Client: The target is the SprT-like domain-containing protein from Candidatus Berkelbacteria.

Target sequence: MEIIRDNNWLKFRLETIWTKHFPDVALKNNVFVRFGRKSKTRLGSITLGRRNTENPNTIITINGYFIDESIPEFVVDAVLSHELTHYAQGFCSPHEQAFRHPHRGGVVKNEMTGRGLDAILKAEKKWIKENWPNYIKKNS

Starting minibinder: MKIEFPTADMSKEKQIKAIILIMINDVYLFFKTRKRIIERGKETGDKEETINLLKLLIKVFIEDQILKLLQIIKIINQ

This is the structural model for those sequences.
Amino acid sequence: MEIIRDNNWLKFRLETIWTKHFPDVALKNNVFVRFGRKSKTRLGSITLGRRNTENPNTIITINGYFIDESIPEFVVDAVLSHELTHYAQGFCSPHEQAFRHPHRGGVVKNEMTGRGLDAILKAEKKWIKENWPNYIKKNS
Amino acid sequence: MKIEFPTADMSKEKQIKAIILIMINDVYLFFKTRKRIIERGKETGDKEETINLLKLLIKVFIEDQILKLLQIIKIINQ
Repeated sequence: MEIIRDNNWLKFRLETIWTKHFPDVALKNNVFVRFGRKSKTRLGSITLGRRNTENPNTIITINGYFIDESIPEFVVDAVLSHELTHYAQGFCSPHEQAFRHPHRGGVVKNEMTGRGLDAILKAEKKWIKENWPNYIKKNS
Repeated sequence: MKIEFPTADMSKEKQIKAIILIMINDVYLFFKTRKRIIERGKETGDKEETINLLKLLIKVFIEDQILKLLQIIKIINQ
């Protein structure tokens, strides 16, 4: 059976990462995951939806380039793990906000390391450094 | 156990070995996580949540292992 990278595949990847590495983090709102636009610079994002002002949905968006199976699955998993760390830390999330500035002081890296995600994070950063510039040059 | 992630620049043998080691590590993670879910359920007393979390853990573990086996088959057939 051929594996197709669609939003259902992303949902499965997110569920897998959540159960393996974030079992203590409760699902406190609706969390959606999707492929977004193709971006040269932004690998993923987390945002609050606008449709439920009392308990807004969380939307995790993954770079549309990552539909391409030539980009390793672990790169996508690492990006998803990063966004789920934000969710756990209360950024774009109903969880208590642990940090005022989610991208300062290595708070995401430290949490990922504590959850056993340091190897995948290191592998993702290496792959991006070595492969992403050429990929974008060829595919944009 | 050192986990190495498969990349296209690895030999077929090295890619398959990396995937198998990940699959073995995921077995350890499955049992560790199962234990944590059961312990959380004892602390909270929420039987329904515990059952749902265990069902989800089993589902994602099986599906992810199948996907890794399919990846190995794809590499063998290259």

Consultant: All structures and binding changes here are computed predictions, not measurements.

Client: Can you tell me whether Leu29Tyr in the binder damages the interface?

Consultant: Yes, binding likely suffers badly. Leu29, on helix 1, only grazes the target's His21, yet with tyrosine the binder has no reliable predicted placement. The larger, more polar side chain may fit poorly here. The starting design remains the current lead.

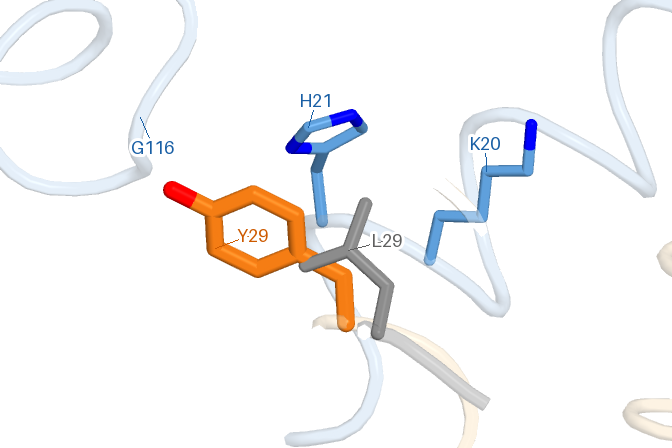
Leu29Tyr laid onto the earlier pose, with the old side chain gray, the new one orange, and target Lys20, His21 and Gly116 blue. Here and below, any dashes link polar atoms that lie close in one sampled model; some don't hold up in repeat predictions, and the text doesn't count them.

Client: What is the effect of Asp26Gly?

Consultant: Negative, by prediction. Asp26, on helix 1, rests against the target's Lys20 and forms a salt bridge with it. Glycine has no side chain to do either and can loosen a helix, which may be why no convincing complex emerges.

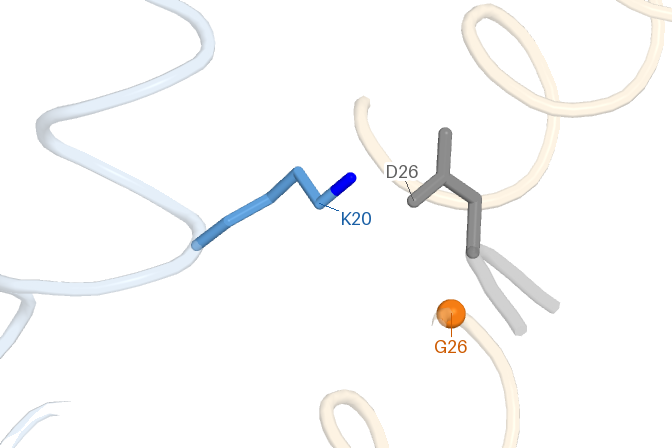
Asp26Gly, shown with target Lys20.

Client: Should I worry about Thr7Asp?

Consultant: No, it seems to leave predicted binding alone. This loop residue trades contact with the target's Phe74 for glancing contacts with Pro72 and Trp127, suggesting that the position has some latitude. The current lead keeps threonine.

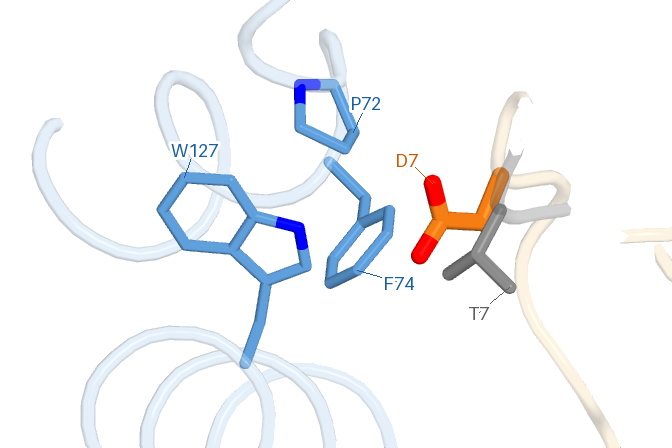
Thr7Asp, with target Pro72, Phe74 and Trp127.

Client: Would Phe5Tyr help or hurt?

Consultant: It should help. Either ring at this loop position lies against the target's Phe74, Ala119, Ile120 and Ala123, a hydrophobic patch suited to an aromatic side chain. Tyrosine adds a hydroxyl but no new partner, so the contacts don't explain the gain. This mutant becomes the current lead.

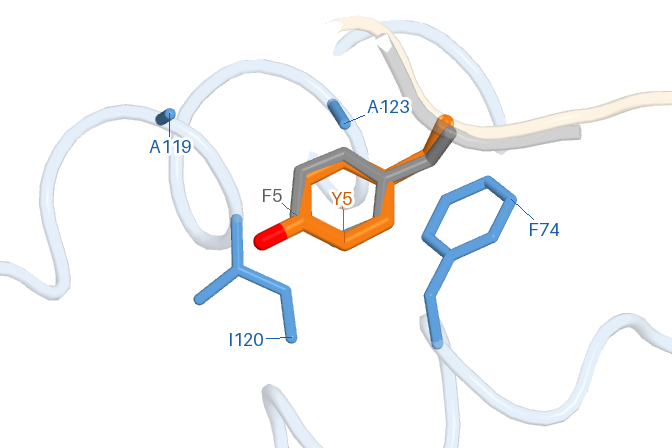
Phe5Tyr, with target Phe74, Ala119, Ile120 and Ala123.

Client: Does Arg36Lys damage the interface?

Consultant: No, it likely benefits binding greatly. On helix 1, both the current lead's arginine and the new lysine touch the target's Pro23. Elsewhere, binder Thr33 moves its hydrogen bond from the backbone of target Lys20 to that of Thr19 and settles against Thr19, while binder Val60 gains contact with target Phe12. Perhaps the smaller side chain, still positive, lets the helices sit better. The edit is carried forward.

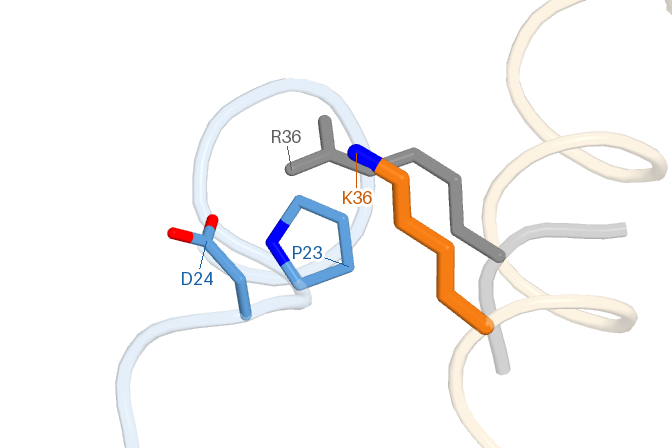
Arg36Lys, with target Pro23 and Asp24.

Client: Briefly, what is the effect of Arg40Glu?

Consultant: Strongly negative, as modelled. Arg40, on helix 1, leans on the target's Ala26, whereas the glutamate mutant cannot be placed with confidence. That target loop also carries Asp24, so reversing the charge may bring repulsion as well as cost reach. Arginine stays.

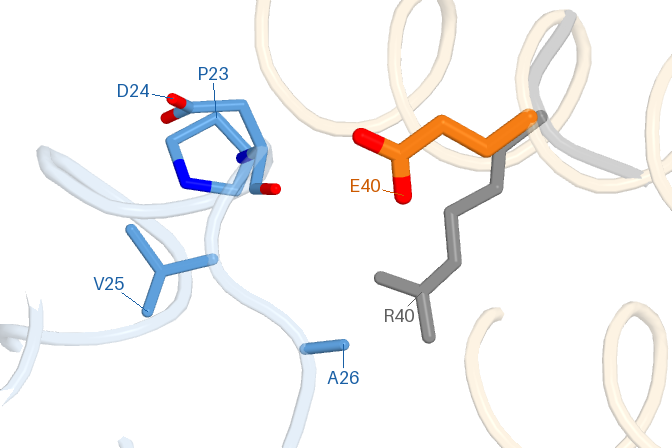
Arg40Glu laid onto the earlier pose, with target Pro23, Asp24, Val25 and Ala26.

Client: Is Asp26Lys a cause for concern?

Consultant: Yes, binding is predicted to worsen sharply. The edit replaces the acid paired with target Lys20 by another positive charge, and no dependable binding arrangement remains. An attraction has probably become a repulsion, so the current lead keeps Asp26.

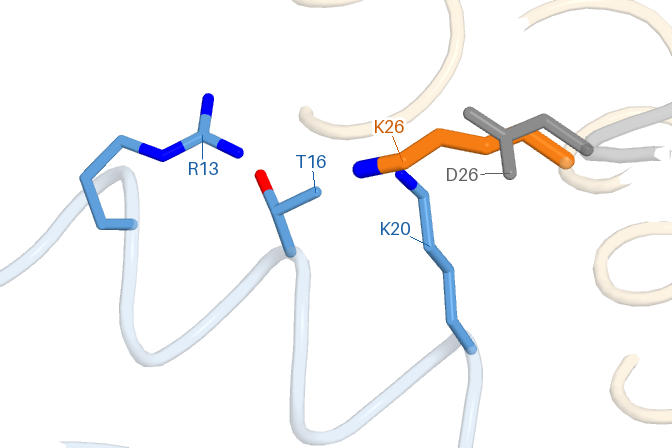
Asp26Lys laid onto the earlier pose, with target Arg13, Thr16 and Lys20.

Client: Would Glu63Asp help or hurt the interaction?

Consultant: It is expected to hurt a great deal. Both acids at this helix 2 position touch the target's Phe12, but aspartate is one methylene shorter and may offer the ring less surface. Helix 1 changes too: binder Thr33 leaves target Thr19 for Lys20, binder Leu29 meets target His21, and binder Asp26 loses its packing against Lys20. The edit is dropped.

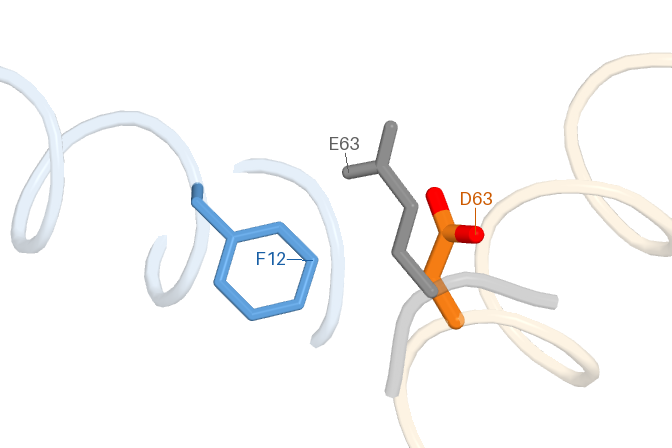
Glu63Asp, shown with target Phe12.

Client: Can you tell me whether Glu63Asn harms the interface?

Consultant: Yes, binding likely suffers, though less than with aspartate. Asparagine still reaches target Phe12, but again binder Thr33 loses target Thr19 and binder Asp26 loses its packing against Lys20. Both shorter residues fall behind, charged or neutral, which suggests that glutamate's length matters more than its charge. Glu63 stays.

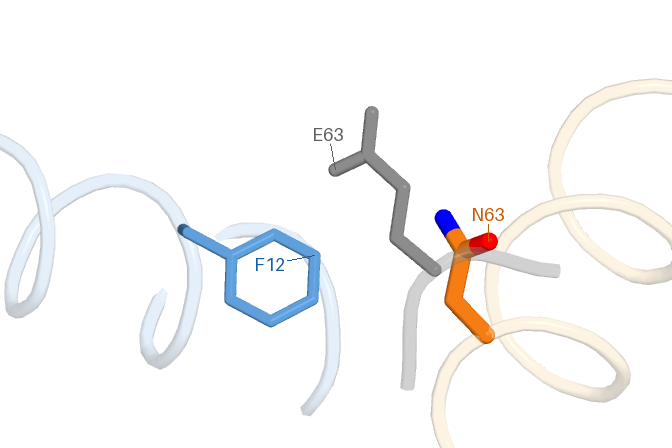
Glu63Asn, shown with target Phe12.

Client: What is the effect of Leu29Gln, in short?

Consultant: Very negative, by prediction. In the current lead, Leu29 lies against the target's Lys20, while glutamine meets His21 instead. Binder Thr33 also gives up target Thr19, and binder Asp26 packs less against Lys20. Taken with the tyrosine mutant, this suggests a preference for a medium-sized nonpolar residue, which would suit the hydrocarbon stem of the target's lysine. Leucine is retained.

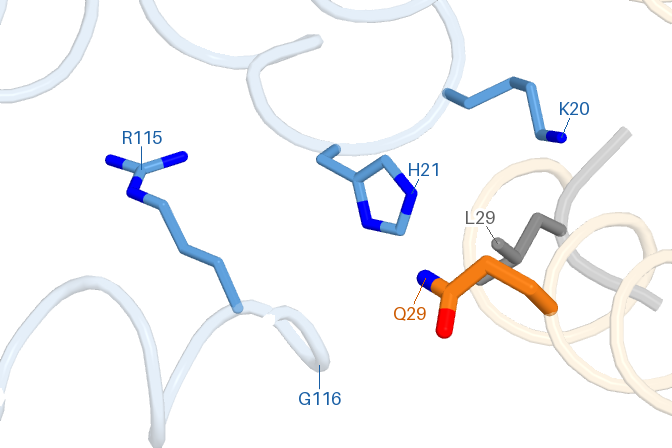
Leu29Gln, with target Lys20, His21, Arg115 and Gly116.

Client: Should I be worried about Tyr5Trp?

Consultant: Yes, predicted binding is much worse. Tryptophan keeps the target's Phe74, Ile120 and Ala123 but misses Ala119. Binder Thr33 and Lys36 also lose target Thr19 and Pro23, respectively, and a new salt bridge from binder Lys68 to target Glu73 does not compensate. The double ring may be too bulky for this patch, and tyrosine stays.

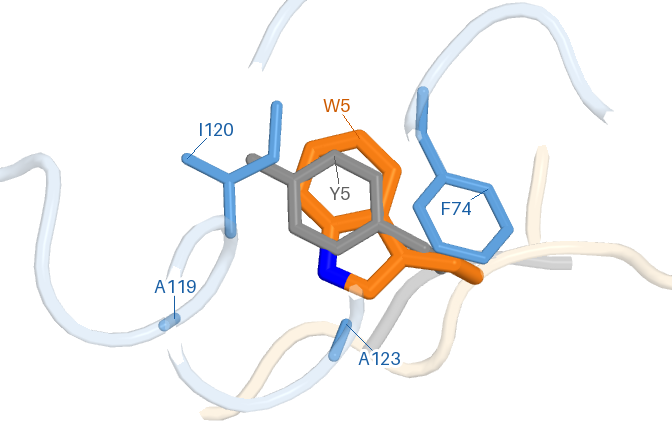
Tyr5Trp, with target Phe74, Ala119, Ile120 and Ala123.

Client: Does Arg40Met help or hurt?

Consultant: It is predicted to hurt severely. Where arginine reaches the target's Ala26, methionine finds no lasting partner. The binder shifts, losing Thr33's contacts with target Thr19 and Asp26's packing against target Lys20. Since neither an acid nor a flexible neutral chain substitutes, arginine's positive, hydrogen-bonding tip probably matters. The current lead is unchanged.

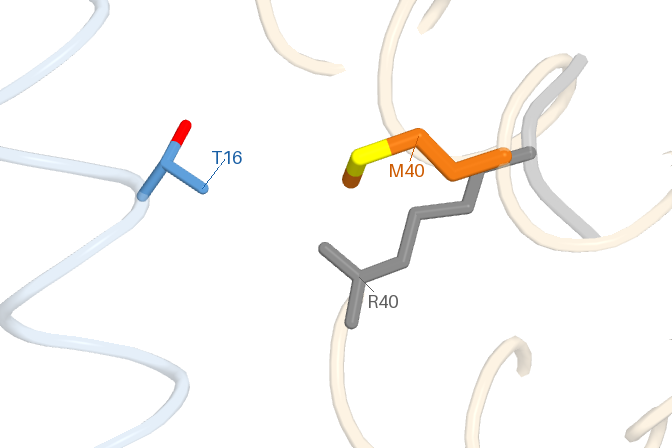
Arg40Met, with the old binder laid onto the new pose and target Thr16 drawn.

Client: Would Tyr5Gln damage the interface?

Consultant: Yes, binding likely suffers heavily. Glutamine holds the target's Phe74 and Ala123 but loses Ala119 and Ile120. Binder Leu57 also comes off target Thr19, although binder Lys68 pairs with target Glu73. A polar chain presumably covers the hydrophobic patch poorly. Across the variants here, a single aromatic ring seems the best fit, and Tyr5 remains.

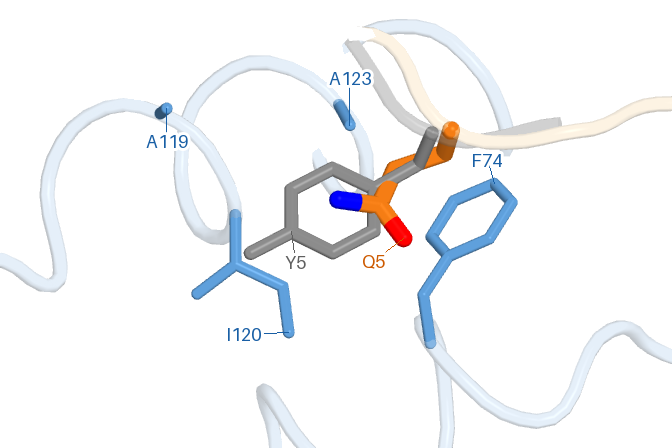
Tyr5Gln, with target Phe74, Ala119, Ile120 and Ala123.

Client: What does Val60Leu do to binding?

Consultant: Neutral, as computed. Val60, on helix 2, sits against Phe12, Glu15 and Thr16 of a target helix, and leucine keeps the first two. Binder Leu67 gains target Ile3 while binder Leu56 loses target Glu15, so the changes may cancel out. The site appears to tolerate a somewhat larger aliphatic residue, but the current lead keeps valine.

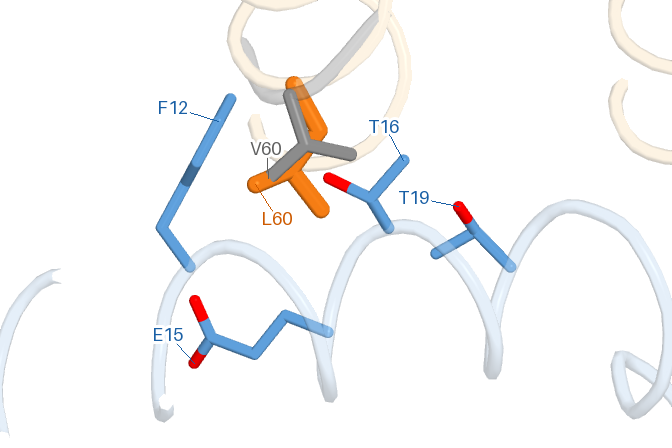
Val60Leu, with target Phe12, Glu15, Thr16 and Thr19.

Client: Need I worry about Thr33Ala?

Consultant: No, it is predicted to enhance binding. Thr33, on helix 1, touches the target's Thr19 and Pro23 and hydrogen-bonds to the Thr19 backbone. Alanine gives up that bond and nestles against Lys20 and Pro23, while binder Ile37 gains Pro23 too. Target Lys20 loses its salt bridge with binder Asp64, but also its closeness to the like-charged binder Lys68. A snug fit may be worth more here than the hydrogen bond. This mutant becomes the current lead.

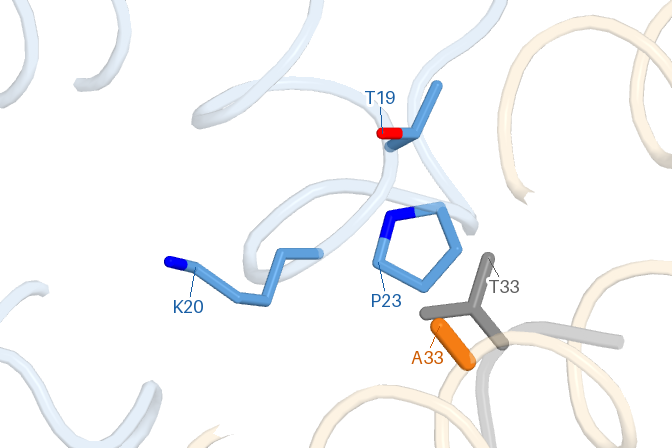
Thr33Ala, with target Thr19, Lys20 and Pro23.

Client: Would Leu56Glu help or hurt?

Consultant: Hurt, according to the prediction. Leu56, on helix 2, rests on the target's Glu15 and Thr19. Glutamate forfeits that packing and puts a negative charge near Glu15, which likely repels it. Binder Ala33 and Val60 also lose target Lys20 and Phe12, respectively, though binder Asp64 regains its bridge to Lys20. Leucine stays.

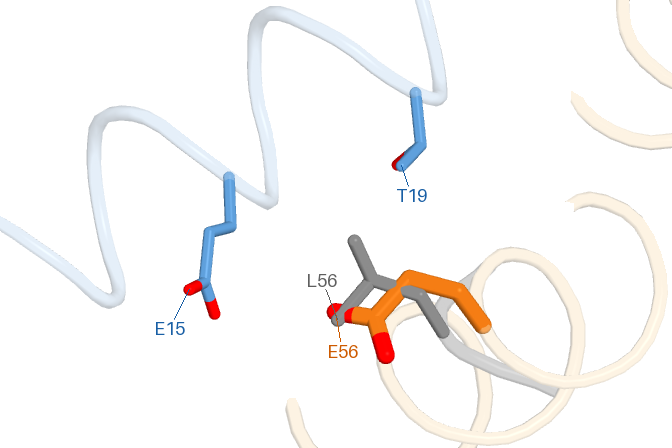
Leu56Glu, with target Glu15 and Thr19.

Client: Can you tell me whether Asp26Leu damages the interface?

Consultant: Yes, binding likely suffers greatly. Leucine still touches target Lys20 but cannot form the salt bridge. On helix 2, binder Asp64 loses its bridge to target Arg13, and binder Leu56 and Val60 lose target Thr19 and Phe12, respectively. Alongside the glycine and lysine mutants, this points to the negative charge as what position 26 needs. The edit is not kept.

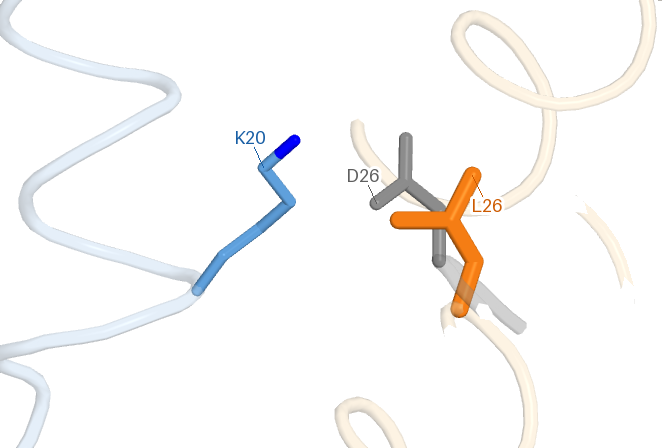
Asp26Leu, shown with target Lys20.

Client: Which design comes out best overall?

Consultant: The one carrying Phe5Tyr, Thr33Ala and Arg36Lys. Its predicted binding is far better than the starting design's, and its interface is modelled with confidence.

Final sequence: MKIEYPTADMSKEKQIKAIILIMINDVYLFFKARKKIIERGKETGDKEETINLLKLLIKVFIEDQILKLLQIIKIINQ

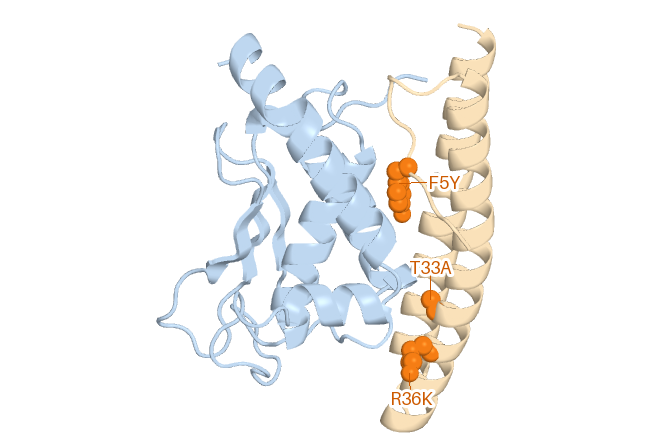
The whole final complex, with the target pale blue, the binder pale orange and the side chains that differ from the start as orange spheres.

Client: So what does this target want from a binder?

Consultant: The predictions favor a single aromatic ring at binder position 5, preferably tyrosine, covering the target's Phe74, Ala119, Ile120 and Ala123. On helix 1, they favor acidic Asp26 and nonpolar Leu29 against target Lys20, small Ala33 against Lys20 and Pro23, and lysine over arginine at 36. Binder Arg40 completes that face, touching target Ala26 and, in the final design, hydrogen-bonding to the Pro23 backbone. On helix 2, they favor aliphatic residues at 56 and 60 along the target helix bearing Glu15 and Thr19, and the full length of Glu63 against target Phe12.

They argue against removing the charge at binder position 26 or 40, shortening 63, putting tyrosine or glutamine at 29, using tryptophan or glutamine at 5, or placing an acid at 56 beside the target's Glu15.